Mutating a nanobody against an Anaplasma ribonuclease P protein

The target is the protein component of ribonuclease P from Anaplasma.

Target sequence: MRLRGVVTLKKRREFSHARFSGRSASSGGLLLQAVEDPAGPSGSAGLVRVGFTVSKKSGNSVVRNRIRRRLRVVAQDVISASAARGFCYVFVSSSRLSYAKVSDLRSSLVSCLKRLKLYTPASD

Starting nanobody, numbered sequentially along its chain: QVQLVESGGGLVQAGGSLRLSCAASRRGSSFFQTAWFRQAPGKEREFVAKIITEFDLETYGDSVKGRFTISRDNAEYLVYLQMDSLKPEDTAVYYCAAEDSSGGYLPVNHFKYWGQGTQVTVSS

All structures and binding outcomes here are computational predictions, and none has been measured.

What happens with the binder mutation Phe55→Ala in CDR2?

Result: It is predicted to be strongly deleterious. The parent's ring lies against target Ser26, Gly29, Leu30, Leu31, Val92, Ser93 and Ser94. Alanine probably leaves this partly hydrophobic patch uncovered, although the variant cannot be placed reliably on the target.

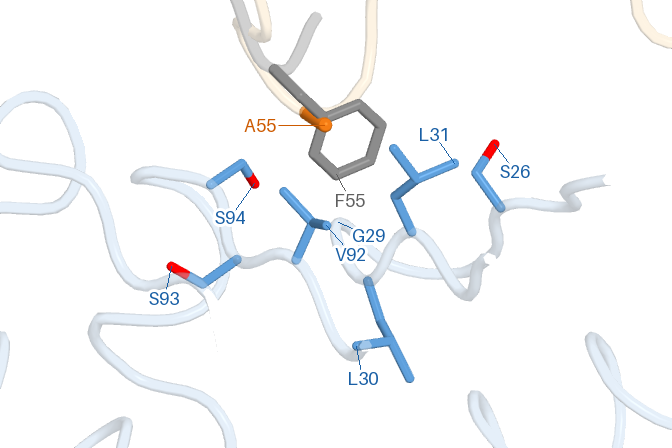
Phe55→Ala near target Leu31 and Val92, with the old side chain gray, the new one orange and target residues blue. The close-ups each come from a single predicted structure, whose polar contacts are dashed; the text follows the consensus of the predictions, so the two can differ.

What does Tyr105→Thr do in CDR3?

Result: The mutation is predicted to be beneficial, and this variant becomes the parent. Tyrosine touches and hydrogen-bonds to target Arg23, whereas the smaller threonine rests against target Lys117. These contacts do not explain the gain.

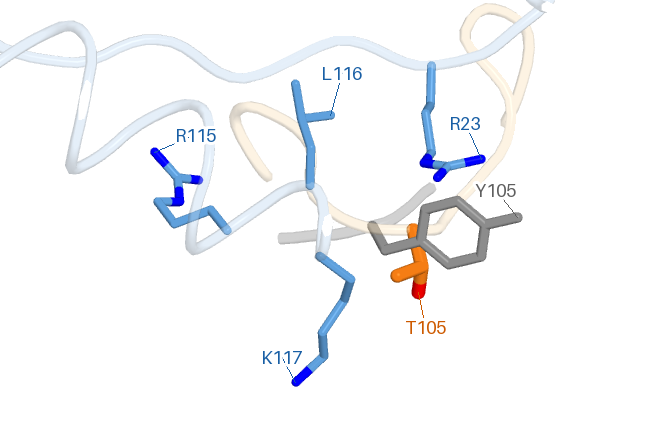
Tyr105→Thr beside target Arg23, Arg115, Leu116 and Lys117.

How does Ile52→Gln in CDR2 fare?

Result: A deleterious effect is predicted. Isoleucine packs against target Leu31, while glutamine only grazes it, along with Arg19 and Gln33. Binder Lys50 gains a hydrogen bond to the target Arg19 backbone, apparently too little to replace the hydrophobic contact.

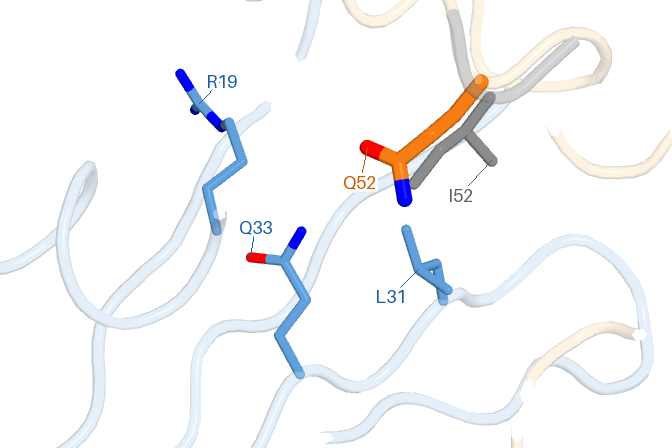
Ile52→Gln with target Arg19, Leu31 and Gln33.

What follows from Val108→Asn in CDR3?

Result: It is predicted to be neutral, so the parent stays. Valine contacts target Phe20, Ser21 and Arg23 and shares a backbone hydrogen bond with Gly22. Asparagine keeps that bond, lies against target Arg19, Gly22 and Arg23, and hydrogen-bonds to Ser24 and the backbones of Ala18, Arg19, Gly22 and Ser24. The binder's Gly104 backbone also bonds to target Arg23. The cost of stripping water from these polar groups may cancel the gain.

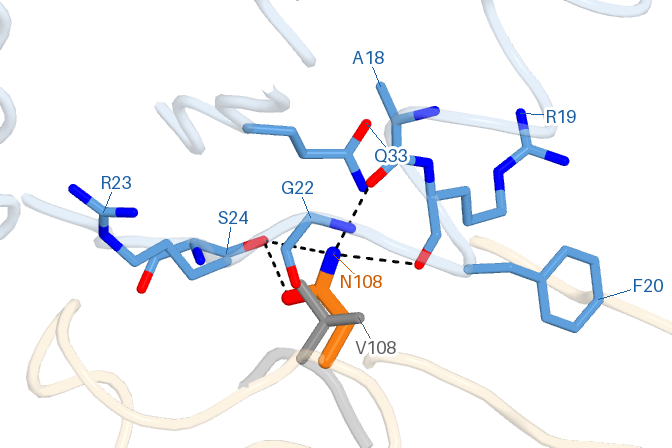
Val108→Asn among target Ala18, Arg19, Gly22, Arg23 and Ser24.

What if Glu54→Gly and Phe55→Asp in CDR2 accompany Gly104→Lys in CDR3?

Result: The combination is predicted to be strongly deleterious. In the parent, Glu54 forms a salt bridge with target Arg96, Phe55 covers the patch around target Leu31, and Gly104 bonds backbone to backbone with target Ser24. The variant has no dependable binding geometry. A charge on that patch is plausibly costly, but any of the mutations could contribute.

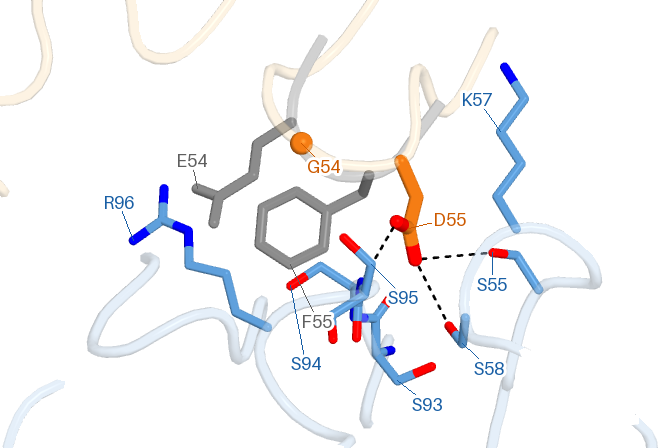
Phe55→Asp and Glu54→Gly near target Lys57, Ser94 and Arg96.

How do Phe55→Tyr and Asp56→Tyr in CDR2 behave with Leu106→Phe in CDR3?

Result: Together they are predicted to be deleterious. Tyr55 retains phenylalanine's contacts, and Tyr56 still meets target Lys57, though without a complementary charge. Leu106 only brushes target Gly22 and Arg23, whereas Phe106 settles on target Phe20. Binder Phe47 and Val108 lose Phe20, and Thr105 loses target Lys117, so the new ring at 106 may displace useful packing, though its effect is not isolated.

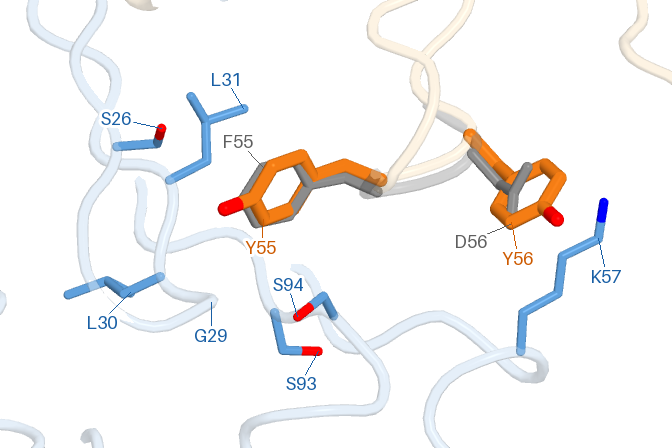
Phe55→Tyr and Asp56→Tyr with target Leu31, Lys57 and Ser94.

What is the effect of Thr53→Ile in the binder's CDR2?

Result: Predicted to be beneficial, it joins Thr105 in the parent. Neither side chain makes lasting contact with the target, so contacts offer no explanation. An influence on the loop's shape is one possibility.

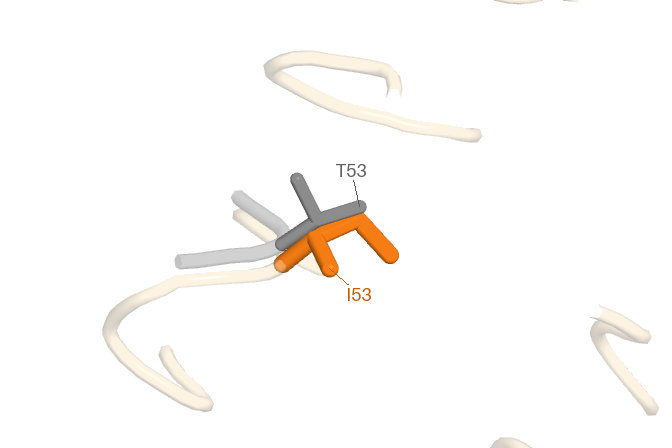
Thr53→Ile, with no target residue near enough to draw.

What comes of Leu57→Phe in CDR2 with Gly104→Ser and Val108→Leu in CDR3?

Result: This variant is predicted to be strongly deleterious. Phe57 keeps leucine's contacts with target Arg19 and Val92, while Leu108 trades target Phe20 for Ser24. Ser104 lacks glycine's backbone bond to target Ser24, and binder Ser102 loses target Ala25. The larger residues may unsettle CDR3 along this strand.

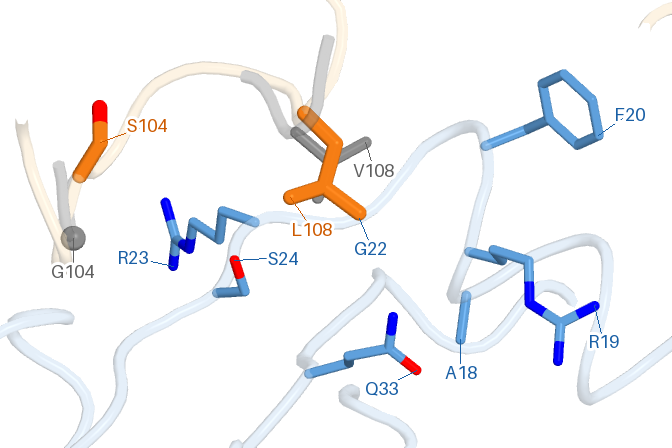
Val108→Leu and Gly104→Ser near target Phe20, Gly22, Arg23 and Ser24.

How does CDR3 respond to Leu106→Trp, Pro107→Arg and Val108→Asn?

Result: The set is predicted to be strongly beneficial, and all three enter the parent. Leu106 and Pro107 scarcely reach the target, but Trp106 bonds backbone to backbone with target Ser24 and rests on Ala25, while Arg107 lies against target Arg23. Asn108 gives up valine's packing with target Arg19 and Phe20, keeps the Gly22 backbone bond, and hydrogen-bonds to Ser24 and the Ala18 and Ser21 backbones.

Elsewhere, binder Lys50 bonds to the target Arg19 backbone, Glu58 forms a salt bridge with target Lys57, and Thr105 bonds to target Arg23. Binder Ser102 loses target Ala25 and Arg115, and Gly104 loses its bond to target Ser24. Since Asn108 alone was neutral in an earlier parent, the gain probably needs one or both neighbouring mutations, perhaps to reseat the loop.

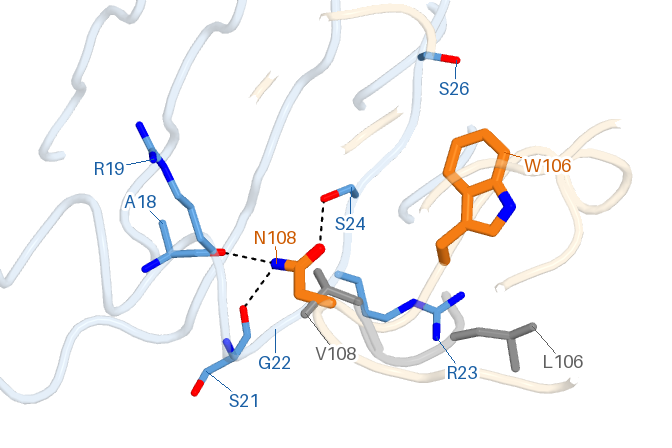
Val108→Asn and Leu106→Trp beside target Ala18, Ser21, Gly22 and Ser24.

What does Leu57→Arg do in CDR2?

Result: The prediction is strongly deleterious. Leucine sits against target Arg19 and Val92. Arginine still reaches Val92 but brings its positive charge close to Arg19, suggesting repulsion. Binder Lys50 and Thr105 also lose their hydrogen bonds to the target, and Phe55 loses target Val92.

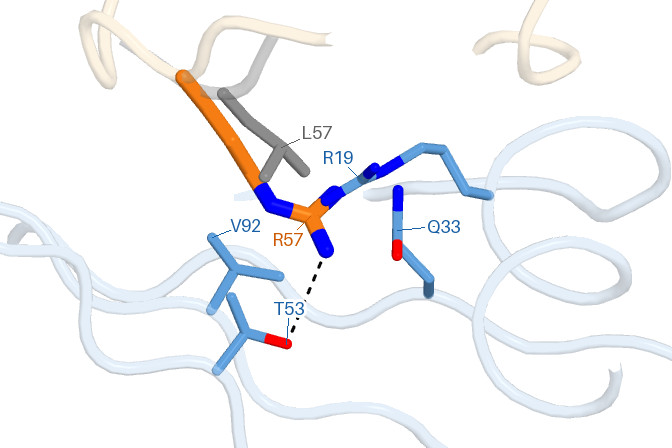
Leu57→Arg with target Arg19, Gln33, Thr53 and Val92.

How does Phe55→Leu in CDR2 compare with the parent?

Result: It is predicted to be strongly deleterious. Leucine retains target Ser26, Gly29 and Leu31 but misses Leu30 and Val92 through Ser94. Binder Phe32 loses target Leu31, and the Lys50 hydrogen bond and Glu54 salt bridge disappear. Hydrophobicity without the ring's breadth seems insufficient.

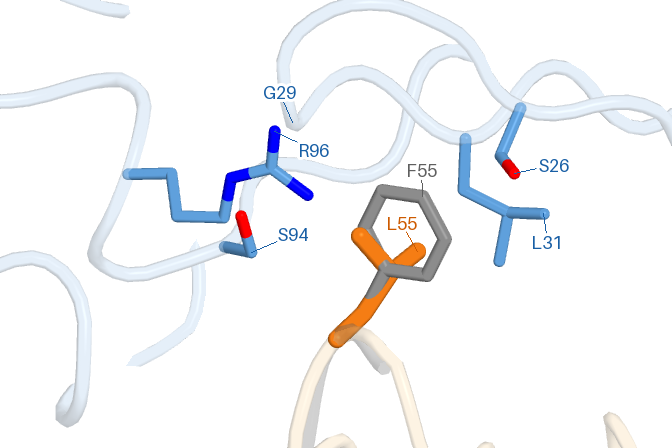
Phe55→Leu near target Ser26, Gly29 and Leu31, with the old binder laid onto the new pose.

What happens when CDR3 carries Gly104→Met, Trp106→Glu and Asn108→Tyr?

Result: A strongly deleterious effect is predicted. Met104 reaches target Arg115 and Leu116, where glycine made little contact. However, Glu106 loses tryptophan's hold on target Ser24 and Ala25, and Tyr108 exchanges asparagine's hydrogen bonds for packing against target Arg19 and Phe20. The polar links gained by binder Lys50, Glu58 and Thr105 also go. The added packing apparently cannot replace this network.

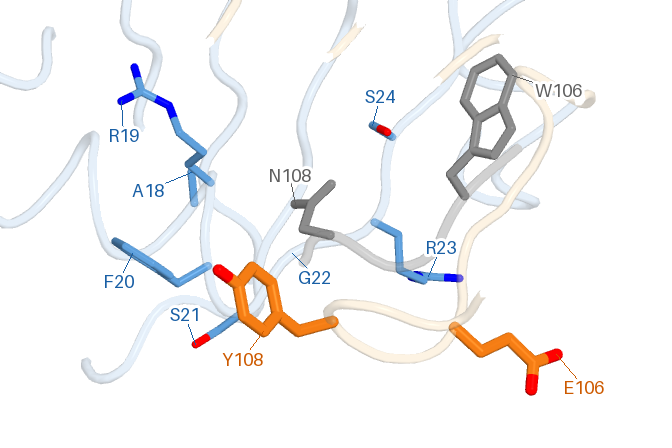
Asn108→Tyr and Trp106→Glu along target Ala18 through Ser24.

What about Thr105→Leu in CDR3?

Result: This mutation is predicted to be deleterious. Threonine hydrogen-bonds to target Arg23 and touches Arg115 and Leu116. Leucine keeps only Leu116, although binder Trp106 gains target Ser26. The lost bond may matter, but tyrosine also made one and fared worse than threonine, so small size may count too.

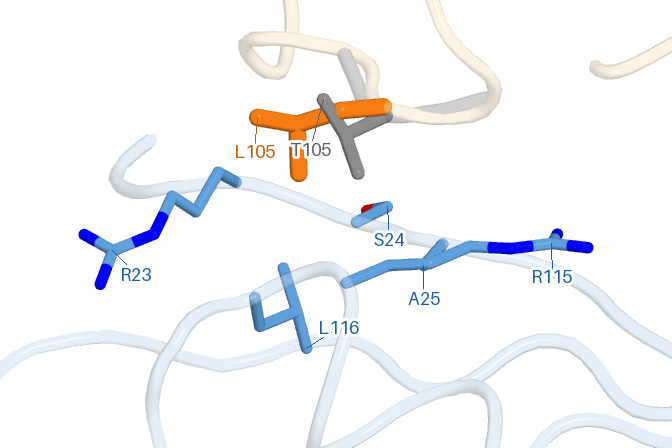
Thr105→Leu near target Arg23, Arg115 and Leu116.

How does Asn108→Asp in CDR3 fare?

Result: The change is predicted to be deleterious. Aspartate keeps the bonds to target Gly22 and Ser24 but loses those to the Ala18 and Ser21 backbones, and binder Thr105 loses its bond to target Arg23. A likely reason is that a carboxylate, unlike an amide, cannot donate hydrogen bonds to backbone carbonyls.

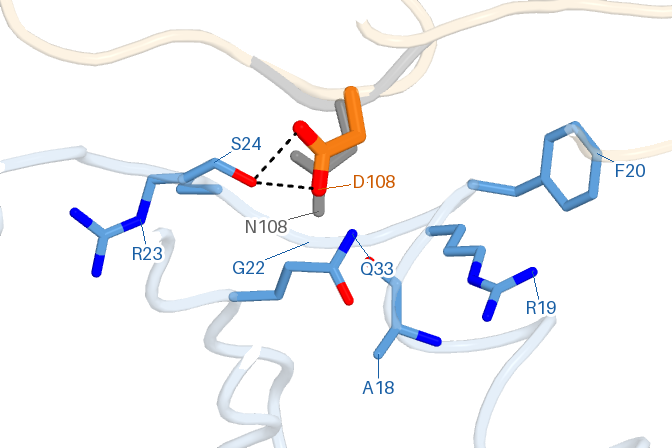
Asn108→Asp with target Ala18, Arg19, Gly22 and Ser24.

What follows from Phe32→Met in CDR1, Phe55→Asp in CDR2 and Asn109→Ser in CDR3?

Result: Jointly they are predicted to be strongly deleterious. The parent's Phe32 and Phe55 both meet target Leu31, and its Asn109 touches target Phe20. No trustworthy complex emerges for the variant. Losing the ring at 55 is a plausible cause, though the other mutations may share the blame.

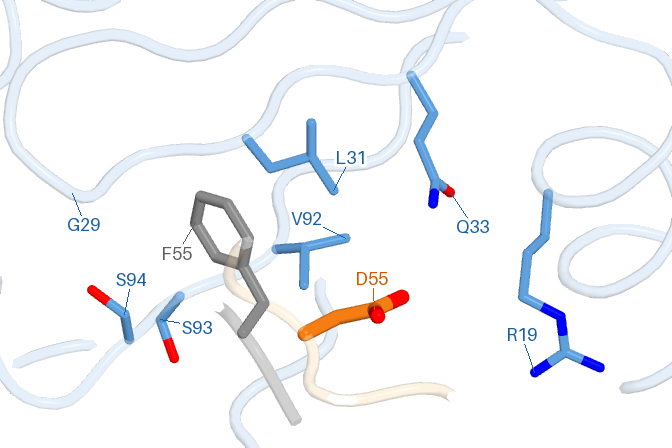
Phe55→Asp near target Gly29, Leu31, Val92 and Ser94.

What is the effect of Phe55→Ile in CDR2?

Result: Isoleucine is predicted to be strongly deleterious. It holds target Leu31, Val92 and Ser94 but loses Ser26, Gly29, Leu30 and Ser93. Binder Glu54 gains a hydrogen bond to target Ser26, which seems not to compensate for a partly covered patch.

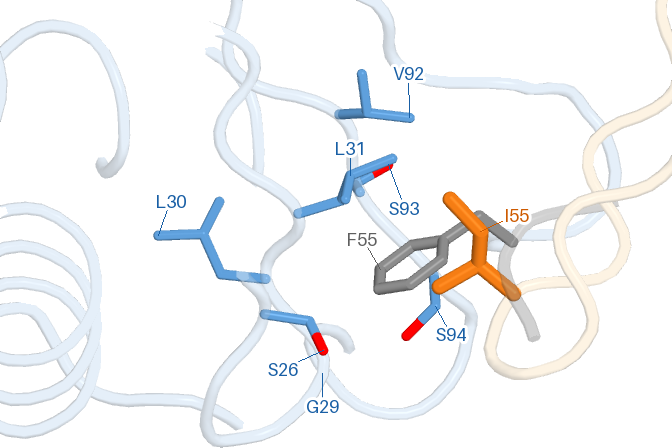
Phe55→Ile among target Ser26, Gly29, Leu31, Val92 and Ser94.

The best design overall carries Thr53→Ile, Tyr105→Thr, Leu106→Trp, Pro107→Arg and Val108→Asn. It is predicted to bind far better than the starting nanobody, with a confidently modelled interface.

Final sequence: QVQLVESGGGLVQAGGSLRLSCAASRRGSSFFQTAWFRQAPGKEREFVAKIIIEFDLETYGDSVKGRFTISRDNAEYLVYLQMDSLKPEDTAVYYCAAEDSSGGTWRNNHFKYWGQGTQVTVSS

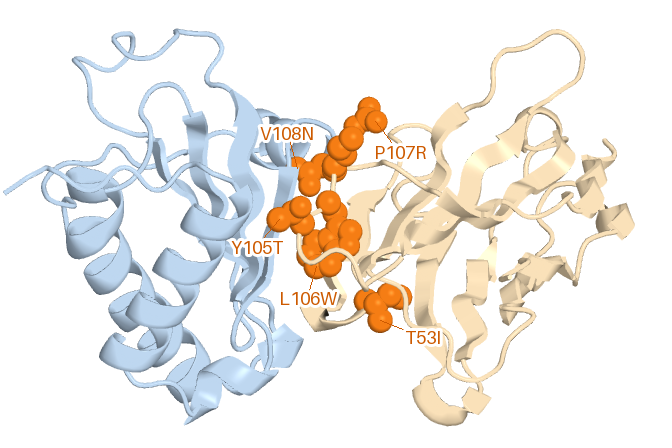
The final complex, with the target pale blue, the binder pale orange and side chains that differ from the start as orange spheres.

In CDR2, the predictions favor phenylalanine at binder position 55, spanning the patch around target Leu31 and Val92, with hydrophobic Ile52 and Leu57 alongside. Acidic Glu54 and Glu58 pair with target Arg96 and Lys57, though neither is tested alone, and isoleucine is preferred to threonine at 53 for reasons that remain unclear.

In CDR3, they favor small, polar Thr105 and the combination of Trp106, Arg107 and Asn108, which follows target Ala18 through Ala25 and hydrogen-bonds to its backbone. They argue against a smaller or nonaromatic residue at binder position 55, glutamine at 52, a positive charge at 57, bulkier residues at 105 and aspartate in place of the amide at 108.